# Side-chain swaps in a minibinder against ThiS

The target is the sulfur carrier protein ThiS from Fusobacterium.

Target sequence: MKIILNGVEEEIEKEIILKEFIEKTSIEKNITLSGAVVLINDNLIKKDNWQDVTIKENDVVEVLVFVSGG

Starting binder sequence: GPDFILDYIEIFADMKRNSDSPELRRALRMAIINLAYLRRNWERLSDEEVEDVLRQLRNVVNSFDPPGIDEVRRIVEDFIRRVRRQRAAEQ

The two are predicted to dock like this:
Amino acid sequence: MKIILNGVEEEIEKEIILKEFIEKTSIEKNITLSGAVVLINDNLIKKDNWQDVTIKENDVVEVLVFVSGG
Amino acid sequence: GPDFILDYIEIFADMKRNSDSPELRRALRMAIINLAYLRRNWERLSDEEVEDVLRQLRNVVNSFDPPGIDEVRRIVEDFIRRVRRQRAAEQ
């Protein structure tokens, strides 16, 4: 199934709980995402609610982490 | 980090959700990224480093010029004043 992650089309096997997706992504990319801001379809999902939200087909997911240069 | 920063992030996310302008949406995304960085690093940043982030935020938003950007710029200036007030109160 297809989603948009940070502006790039991604293929995921099936629907996934947001918290699990963030944990898997953190491991795969070897980066810490505990402080990330997550938007799904331009809605802020607060960290306390990550276990309550499922990523579905065609969701636009933005996992916003800091940029260097500050 | 400070909860008031999340309030501004929600404002920008709502504006982004209600805009069909790709340029305005990119400006709002960049604003959110800078706010998220500041919130995550609030305790470890010196006041000088905080000012550097605020300058970067202003510069990034000012690099865009779509219809509707003036409201984003006003909210950014309000946010900057709020951050400075909060940092001063925490001295």
């Amino acid at each position: 199934m297809k989603i948009i992650l940070n502006g790039v089309e991604e293929e995921i096997e099936k629907e996934i709980i947001l918290k699990e997706f963030i944990e898997k992504t953190s491991i795969e990319k070897n980066i810490t995402l505990s402080g990330a801001v997550v938007l799904i379809n331009d809605n802020l999902i607060k960290k306390d609610n990550w276990q309550d939200v499922t990523i579905k087909e065609n969701d636009v997911v933005e996992v916003l982490v800091f940029v260097s240069g500050g | 980090g400070p909860d008031f920063i999340l309030d501004y992030i929600e404002i920008f996310a709502d504006m982004k959700r209600n805009s069909d302008s790709p340029e305005l949406r990119r400006a709002l995304r960049m604003a959110i990224i800078n706010l998220a960085y500041l919130r995550r690093n609030w305790e470890r940043l010196s006041d000088e480093e905080v000012e550097d982030v605020l300058r970067q935020l202003r510069n990034v938003v000012n690099s865009f010029d779509p219809p509707g950007i003036d409201e984003v710029r006003r909210i950014v200036e309000d946010f900057i004043r709020r951050v400075r007030r909060q940092r001063a109160a925490e001295q």

All structures and binding outcomes here are computed predictions, not laboratory measurements.

## I33→Y + R39→F

Problem: On the binder's second helix, I33 rests against target L64 and F66, while R39 has no lasting contact. Would I33→Y + R39→F be worth keeping?

Solution: Yes, predicted binding improves, and this variant becomes the running best. In a shifted pose, Y33 stays against target L64 and hydrogen-bonds to E62, while F39 meets target V37. Both rings plausibly suit this largely hydrophobic strand surface, but neither can be credited alone.

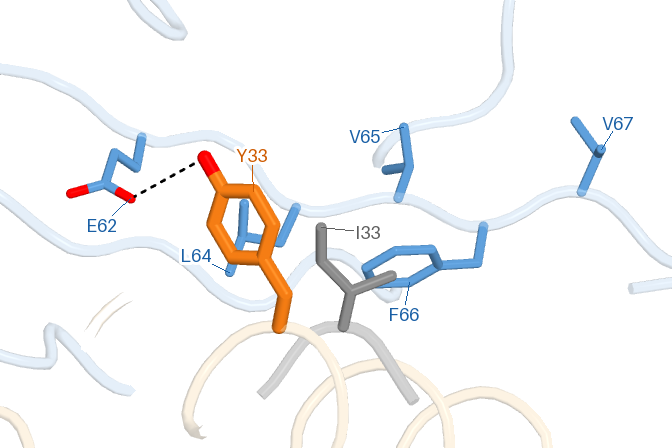
I33→Y near target E62, L64 and F66, with the old side chain gray, the new one orange and target residues blue. Only one of the repeated predictions is pictured each time, with dashes for its possible hydrogen bonds; the description keeps to bonds found in a majority of the models.

## I32→L + Y33→A

Problem: Binder I32 grazes target L39 and L64, and its neighbour Y33 engages target E62 and L64. Is I32→L + Y33→A affinity-enhancing, affinity-reducing or affinity-neutral?

Solution: It is predicted to be affinity-reducing. L32 keeps the same faint contacts, but A33 loses the hydrogen bond and only skims target L64. Removing the tyrosine is the likelier cause, although binder R40 also loses a hydrogen bond to the backbone of target G35.

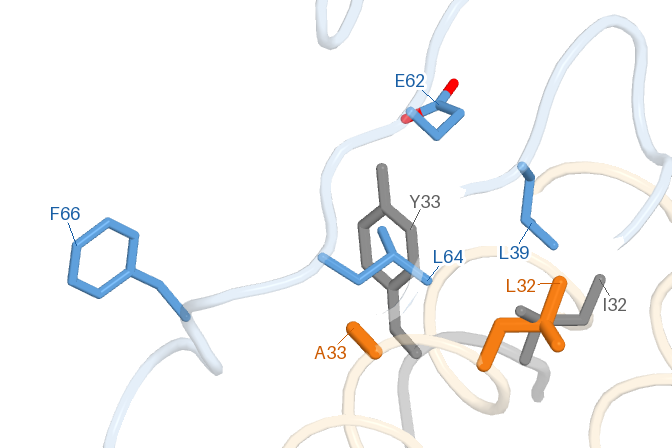
I32→L + Y33→A beside target L39, E62, L64 and F66.

## A13→G + N41→L

Problem: Binder A13, on the first helix, brushes target L39 and D42, and binder N41, on the second, brushes target F66. Would you expect A13→G + N41→L to loosen the hold?

Solution: No, the modelled hold is about the same, and the swaps are not kept. L41 settles against target F66, while G13 grazes only target D42. A hydrophobic gain may offset glycine's cost to the helix, or both may matter little.

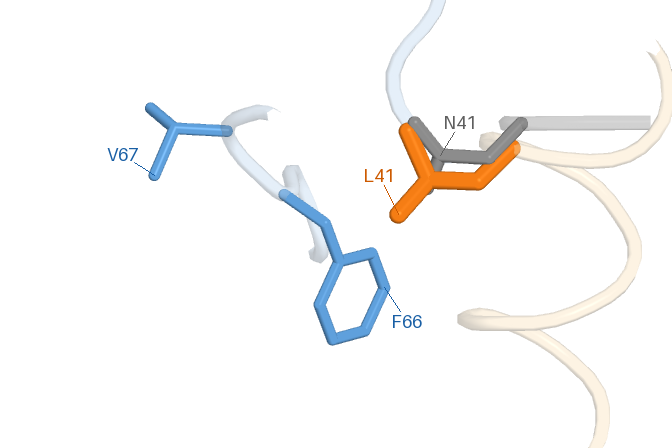
N41→L beside target F66 and V67.

## A13→H + Y33→F

Problem: Binder A13 lies near target L39 and D42, while binder Y33 bonds to target E62 and leans on L64. Following A13→H + Y33→F, how does the binder compare with the running best?

Solution: It is predicted to bind far worse, with no reliable placement on the target. Histidine may crowd position 13, and phenylalanine lacks the hydroxyl for bonding to target E62. Either could contribute.

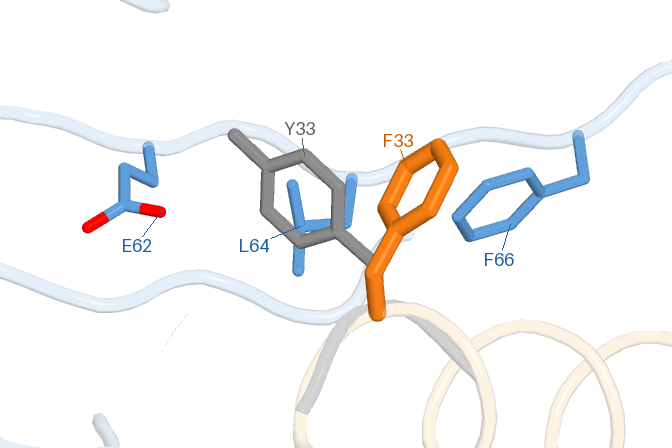
Y33→F, overlaid on the earlier design's pose, with target E62, L64 and F66.

## D14→N + Q56→D

Problem: Neither D14, on the binder's first helix, nor Q56, on its third, keeps in contact with the target. Is D14→N + Q56→D worth adopting?

Solution: Yes, computed binding improves, and both swaps join the running best. N14 only grazes target D42, D56 makes no steady contact, and binder E10 eases off target L44, so the contacts do not explain the gain. Removing a negative charge near the target's acidic D42 may help.

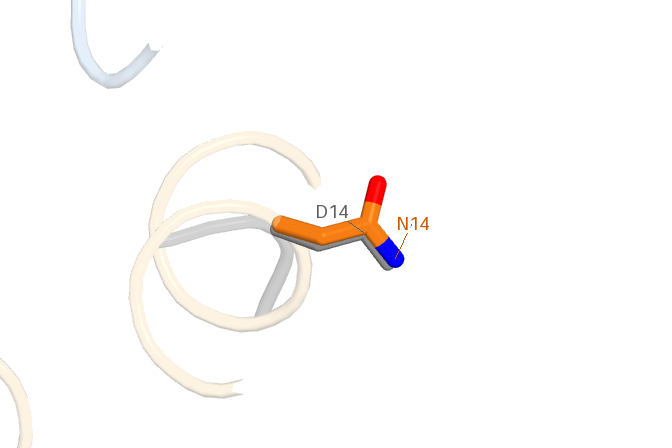
D14→N, with no target residue close enough to draw.

## A36→Y + F39→Q

Problem: On the binder's second helix, A36 nestles against target V37, L64 and F66, and F39 also meets target V37. Does A36→Y + F39→Q enhance affinity, reduce it or leave it alone?

Solution: It greatly reduces predicted affinity, and no dependable pose emerges. Tyrosine is probably too large for the space alanine occupies, while glutamine takes a hydrophobic ring away from the same patch.

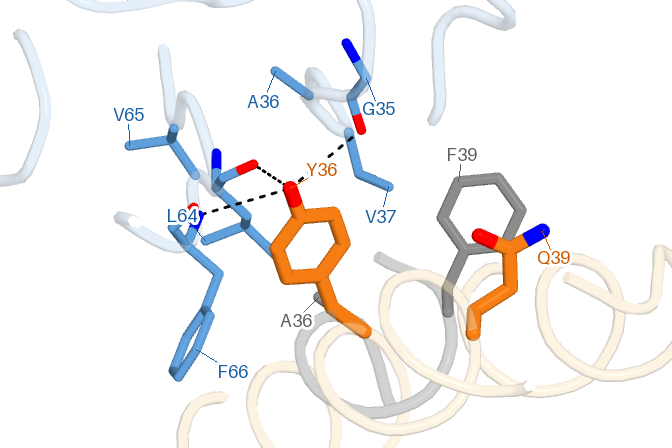
A36→Y + F39→Q near target V37, L64 and F66.

## A13→I + K16→I

Problem: Binder A13 lightly touches target L39 and D42. One turn along, binder K16 forms a salt bridge with that aspartate. Should A13→I + K16→I loosen the hold?

Solution: Yes, the predicted hold is far looser, and the binder's position becomes uncertain. Isoleucine cannot form the salt bridge, and its branched side chain may fit poorly at position 13.

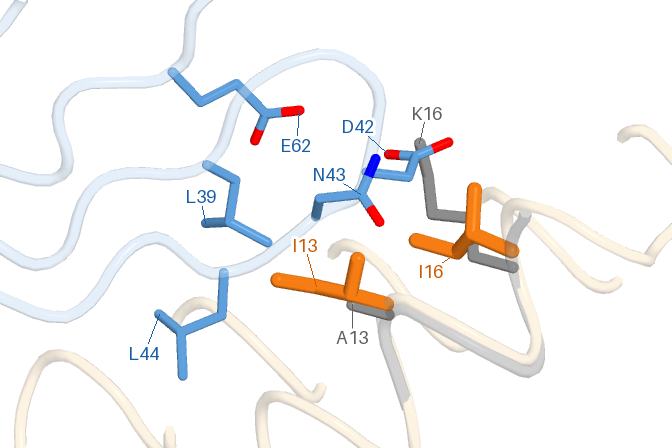
A13→I + K16→I, overlaid on the earlier pose, with target L39, D42, L44 and E62.

## A13→Y + K16→H

Problem: Again, binder A13 sits near target L39 and D42, and binder K16 pairs with the latter. How does A13→Y + K16→H compare with the running best?

Solution: Modelled binding is far worse, without a trustworthy pose. Histidine, shorter and mostly uncharged, is probably a poor substitute for lysine. Histidine, isoleucine and tyrosine at position 13 all accompany steep declines, whereas glycine does not. That suggests a size limit, though none is tested alone.

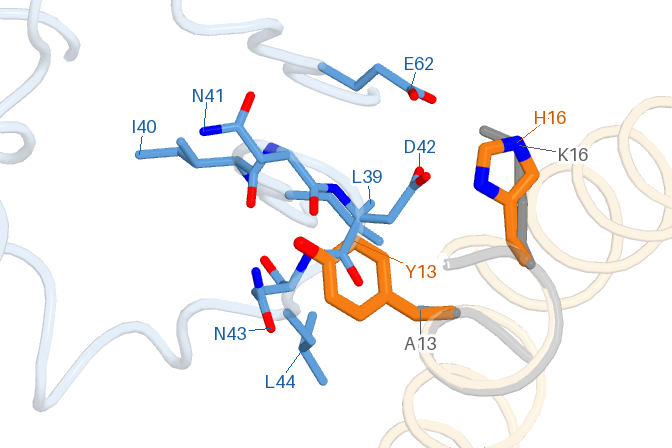
A13→Y + K16→H, overlaid on the earlier pose, with target L39, D42, N43 and E62.

## R25→L

Problem: From the binder's second helix, R25 makes another salt bridge to target D42. If R25→L were adopted, would it be worth keeping?

Solution: No, predicted binding declines. L25 has no lasting target contact, and binder E10 returning to target L44 does not make up for it. This single swap suggests that the charge pair is useful even with binder K16 present.

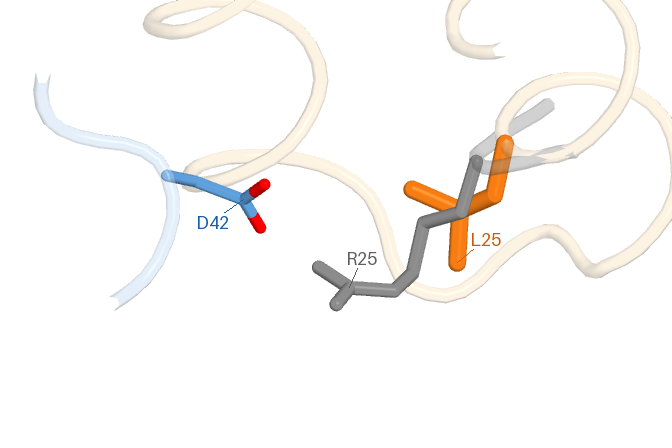
R25→L beside target D42.

## R17→H

Problem: R17, on the binder's first helix, lies along target D42 and N43, hydrogen-bonding to the D42 backbone and to N43. Is R17→H affinity-enhancing, affinity-reducing or affinity-neutral?

Solution: It is strongly affinity-reducing in the prediction. H17 still touches and bonds to target D42, but the backbone bond and the N43 contacts disappear, as does binder R25's salt bridge. Arginine's reach and hydrogen-bond donors seem to organise the binder's grip on this loop.

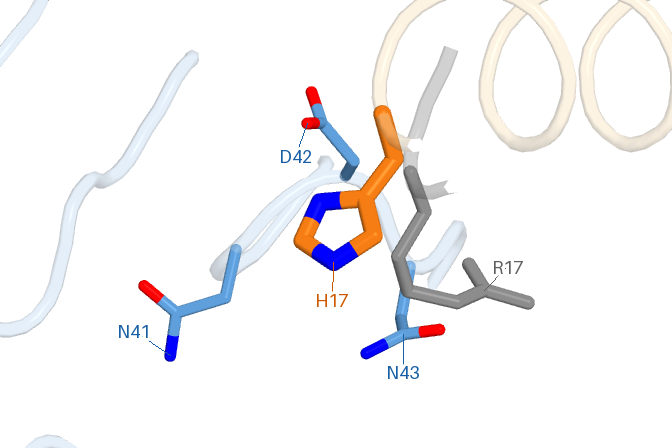
R17→H beside target N41, D42 and N43.

## A36→Y

Problem: The methyl group of binder A36 tucks against target V37, L64 and F66. Would you expect A36→Y alone to loosen the hold?

Solution: Yes, the computed hold loosens sharply, leaving no reliable pose. Binder F39 is retained this time, so the tyrosine is enough to cause the decline. The helix probably lies too close to the target here to admit a ring.

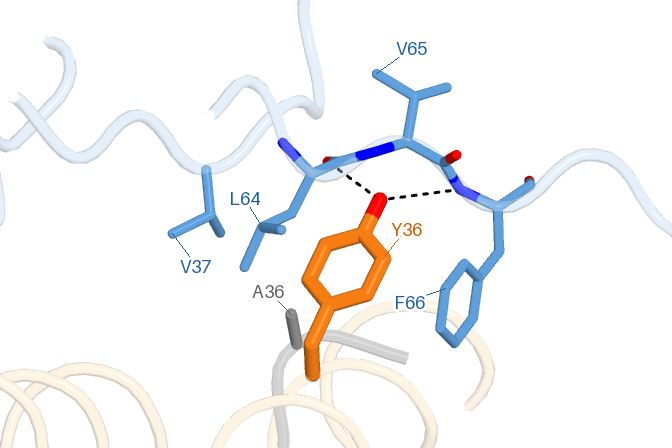
A36→Y with target V37, L64, V65 and F66.

## E10→I + I32→Y

Problem: Binder E10, on the first helix, skims target L44, and binder I32 skims target L39 and L64. Following E10→I + I32→Y, how does binding compare with the running best?

Solution: It is predicted to be far worse. Both new side chains sit more fully against those same leucines, so their contacts do not explain the result. Binder R17 no longer rests on target N43, which hints that the changes disturb the grip on the loop.

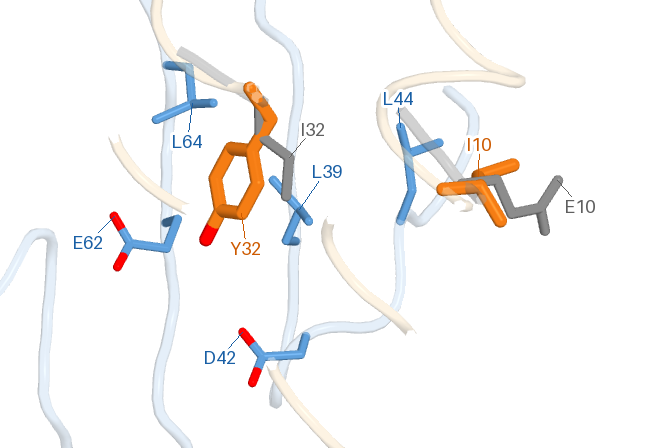
E10→I + I32→Y with target L39, L44 and L64.

## R17→G + N41→D

Problem: Binder R17 bonds to target D42 and N43, while binder N41 just reaches target F66. Would R17→G + N41→D be worth keeping?

Solution: No, predicted binding falls steeply. G17 only grazes target D42, D41 has no steady contact, and a salt bridge gained between binder R29 and target E62 does not compensate. Given the result for histidine at position 17, losing arginine is the likely main cause.

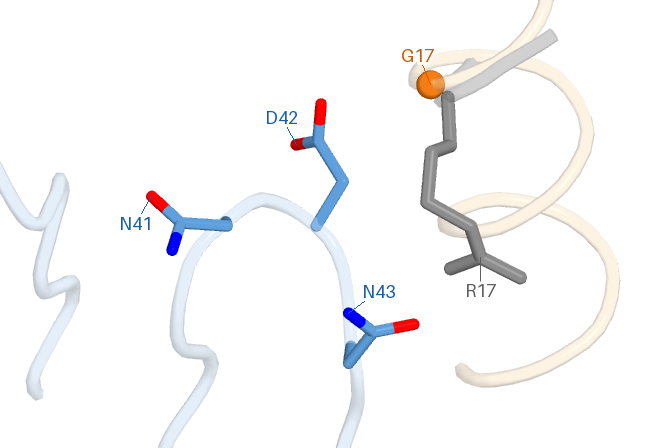
R17→G beside target N41, D42 and N43.

## K16→R + Y37→L

Problem: Binder K16 pairs with target D42, and Y37, on the binder's second helix, lies against target F66. Does K16→R + Y37→L enhance affinity, reduce it or leave it alone?

Solution: It reduces computed affinity, even though R16 bridges to both target D42 and E62, and L37 still meets target F66. Leucine may suit that ring less well than tyrosine does, or R16 may disturb binder R17, which stops resting on target N43.

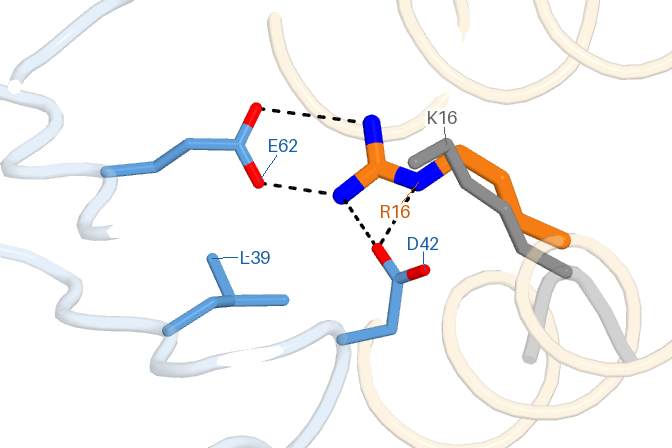
K16→R with target L39, D42 and E62.

## A36→T

Problem: Binder A36 sits among target V37, L64 and F66. Would you expect A36→T to loosen the hold?

Solution: No, the predicted hold is essentially unchanged, and alanine stays in the running best. T36 touches the same residues. The site apparently has room for a small branched side chain, though not for tyrosine.

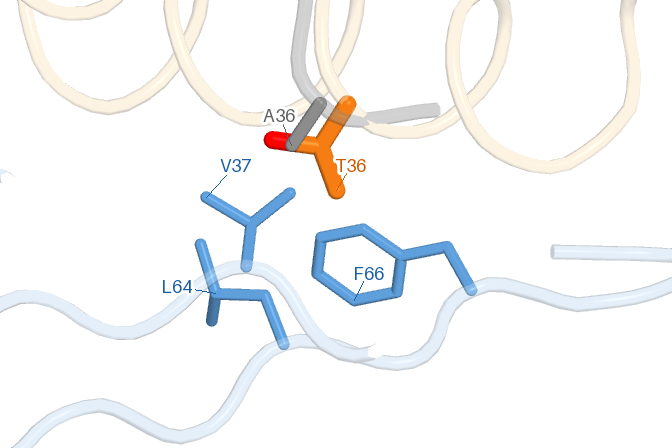
A36→T with target V37, L64 and F66.

## R17→G + N41→L

Problem: Binder R17 grips target D42 and N43, and binder N41 brushes target F66. After R17→G + N41→L, how does the variant compare with the running best?

Solution: It is expected to bind far worse. G17 keeps only a slight touch on target D42, and L41 finds no lasting partner. Since N41→L appears earlier in a neutral variant, the missing arginine again looks responsible.

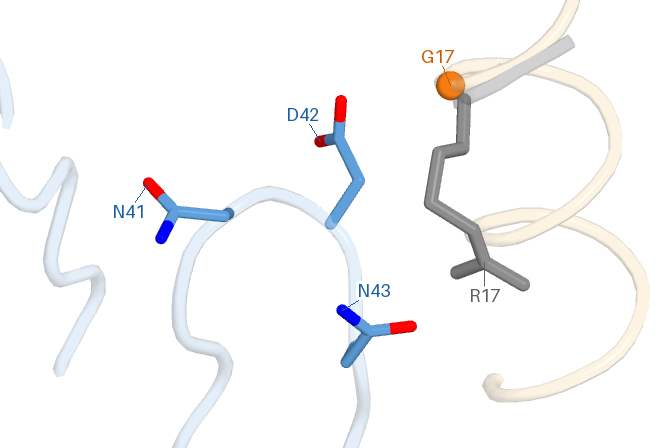
R17→G near target N41, D42 and N43.

## E10→D

Problem: Binder E10 makes only glancing contact with target L44. Is E10→D worth adopting?

Solution: Not especially; modelled binding barely changes, and the swap is not kept. D10 grazes target L44 just as glutamate does. With the charge preserved and the contact marginal, a shorter side chain probably has little to lose.

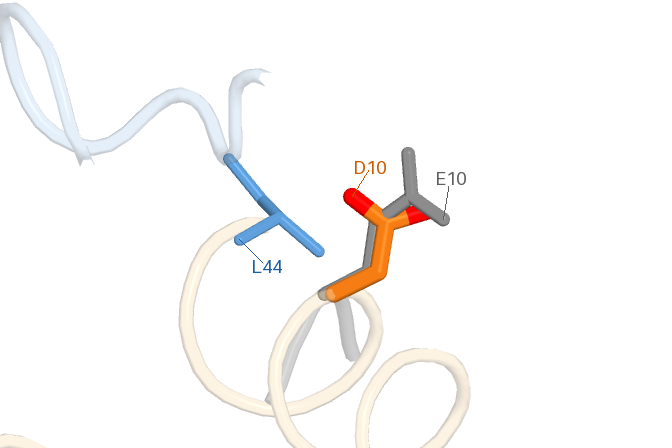
E10→D beside target L44.

## R40→Q

Problem: R40, on the binder's second helix, leans on target G35. Is R40→Q affinity-enhancing, affinity-reducing or affinity-neutral?

Solution: It is predicted to be affinity-enhancing, and it joins the running best. Q40 hydrogen-bonds to the backbone of target G35, L64 and F66 and fits against V37 and V65. Glutamine's amide can both donate and accept hydrogen bonds, which likely suits this exposed backbone better than arginine's longer, donor-only side chain.

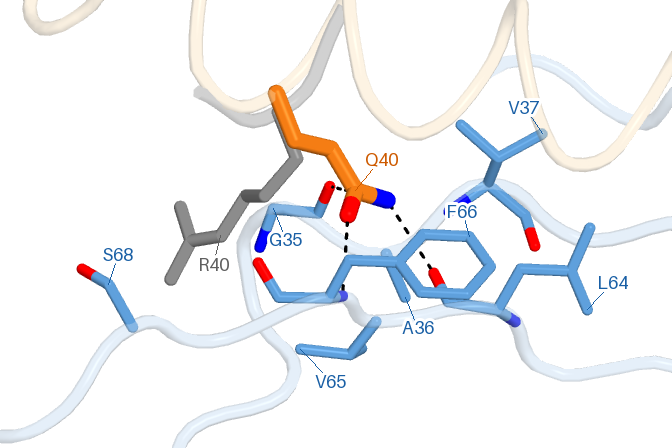
R40→Q with target G35, V37, L64, V65 and F66.

## The resulting design

The best design overall carries D14→N + I33→Y + R39→F + R40→Q + Q56→D. It is predicted to bind far better than the starting design, with a confidently modelled interface.

Final binder sequence: GPDFILDYIEIFANMKRNSDSPELRRALRMAIYNLAYLFQNWERLSDEEVEDVLRDLRNVVNSFDPPGIDEVRRIVEDFIRRVRRQRAAEQ

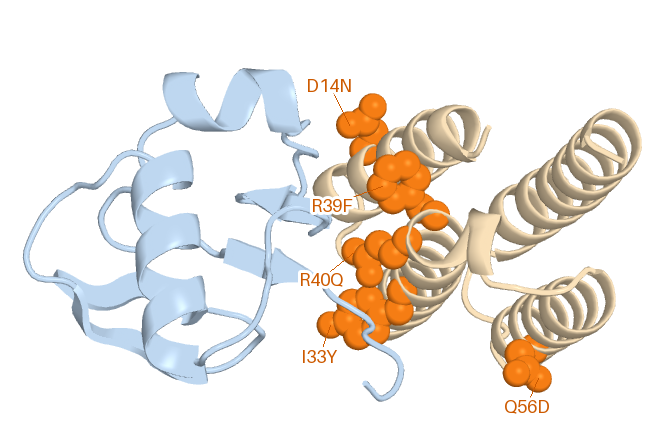
The whole final complex, with the target pale blue, the binder pale orange and the side chains that differ from the start as orange spheres.

## What this target wants from a binder

At the target's D42–N43 loop, the predictions favor long, positively charged side chains. Binder R17 has the strongest evidence, R25 also contributes, and K16 is probably useful, although it is never swapped alone. A neutral residue at binder position 14 may suit this loop better than an acid.

Over target V37, L64 and F66, the predictions favor a small residue at binder position 36, alanine or threonine, surrounded by the aromatic binder residues Y33, Y37 and F39. Support for the rings comes only from paired swaps, and Y33's hydrogen bond to target E62 is absent from the final model, so its value may lie in hydrophobic contact. At binder position 40, glutamine is favored over arginine, apparently because it bonds to the target's backbone.

The predictions argue against replacing binder R17 or R25, placing a large ring at position 36 and, less certainly, enlarging position 13. Extra contact is no guarantee either: E10→I + I32→Y and K16→R + Y37→L both add contacts, yet both lessen R17's contact with target N43 and lower predicted binding.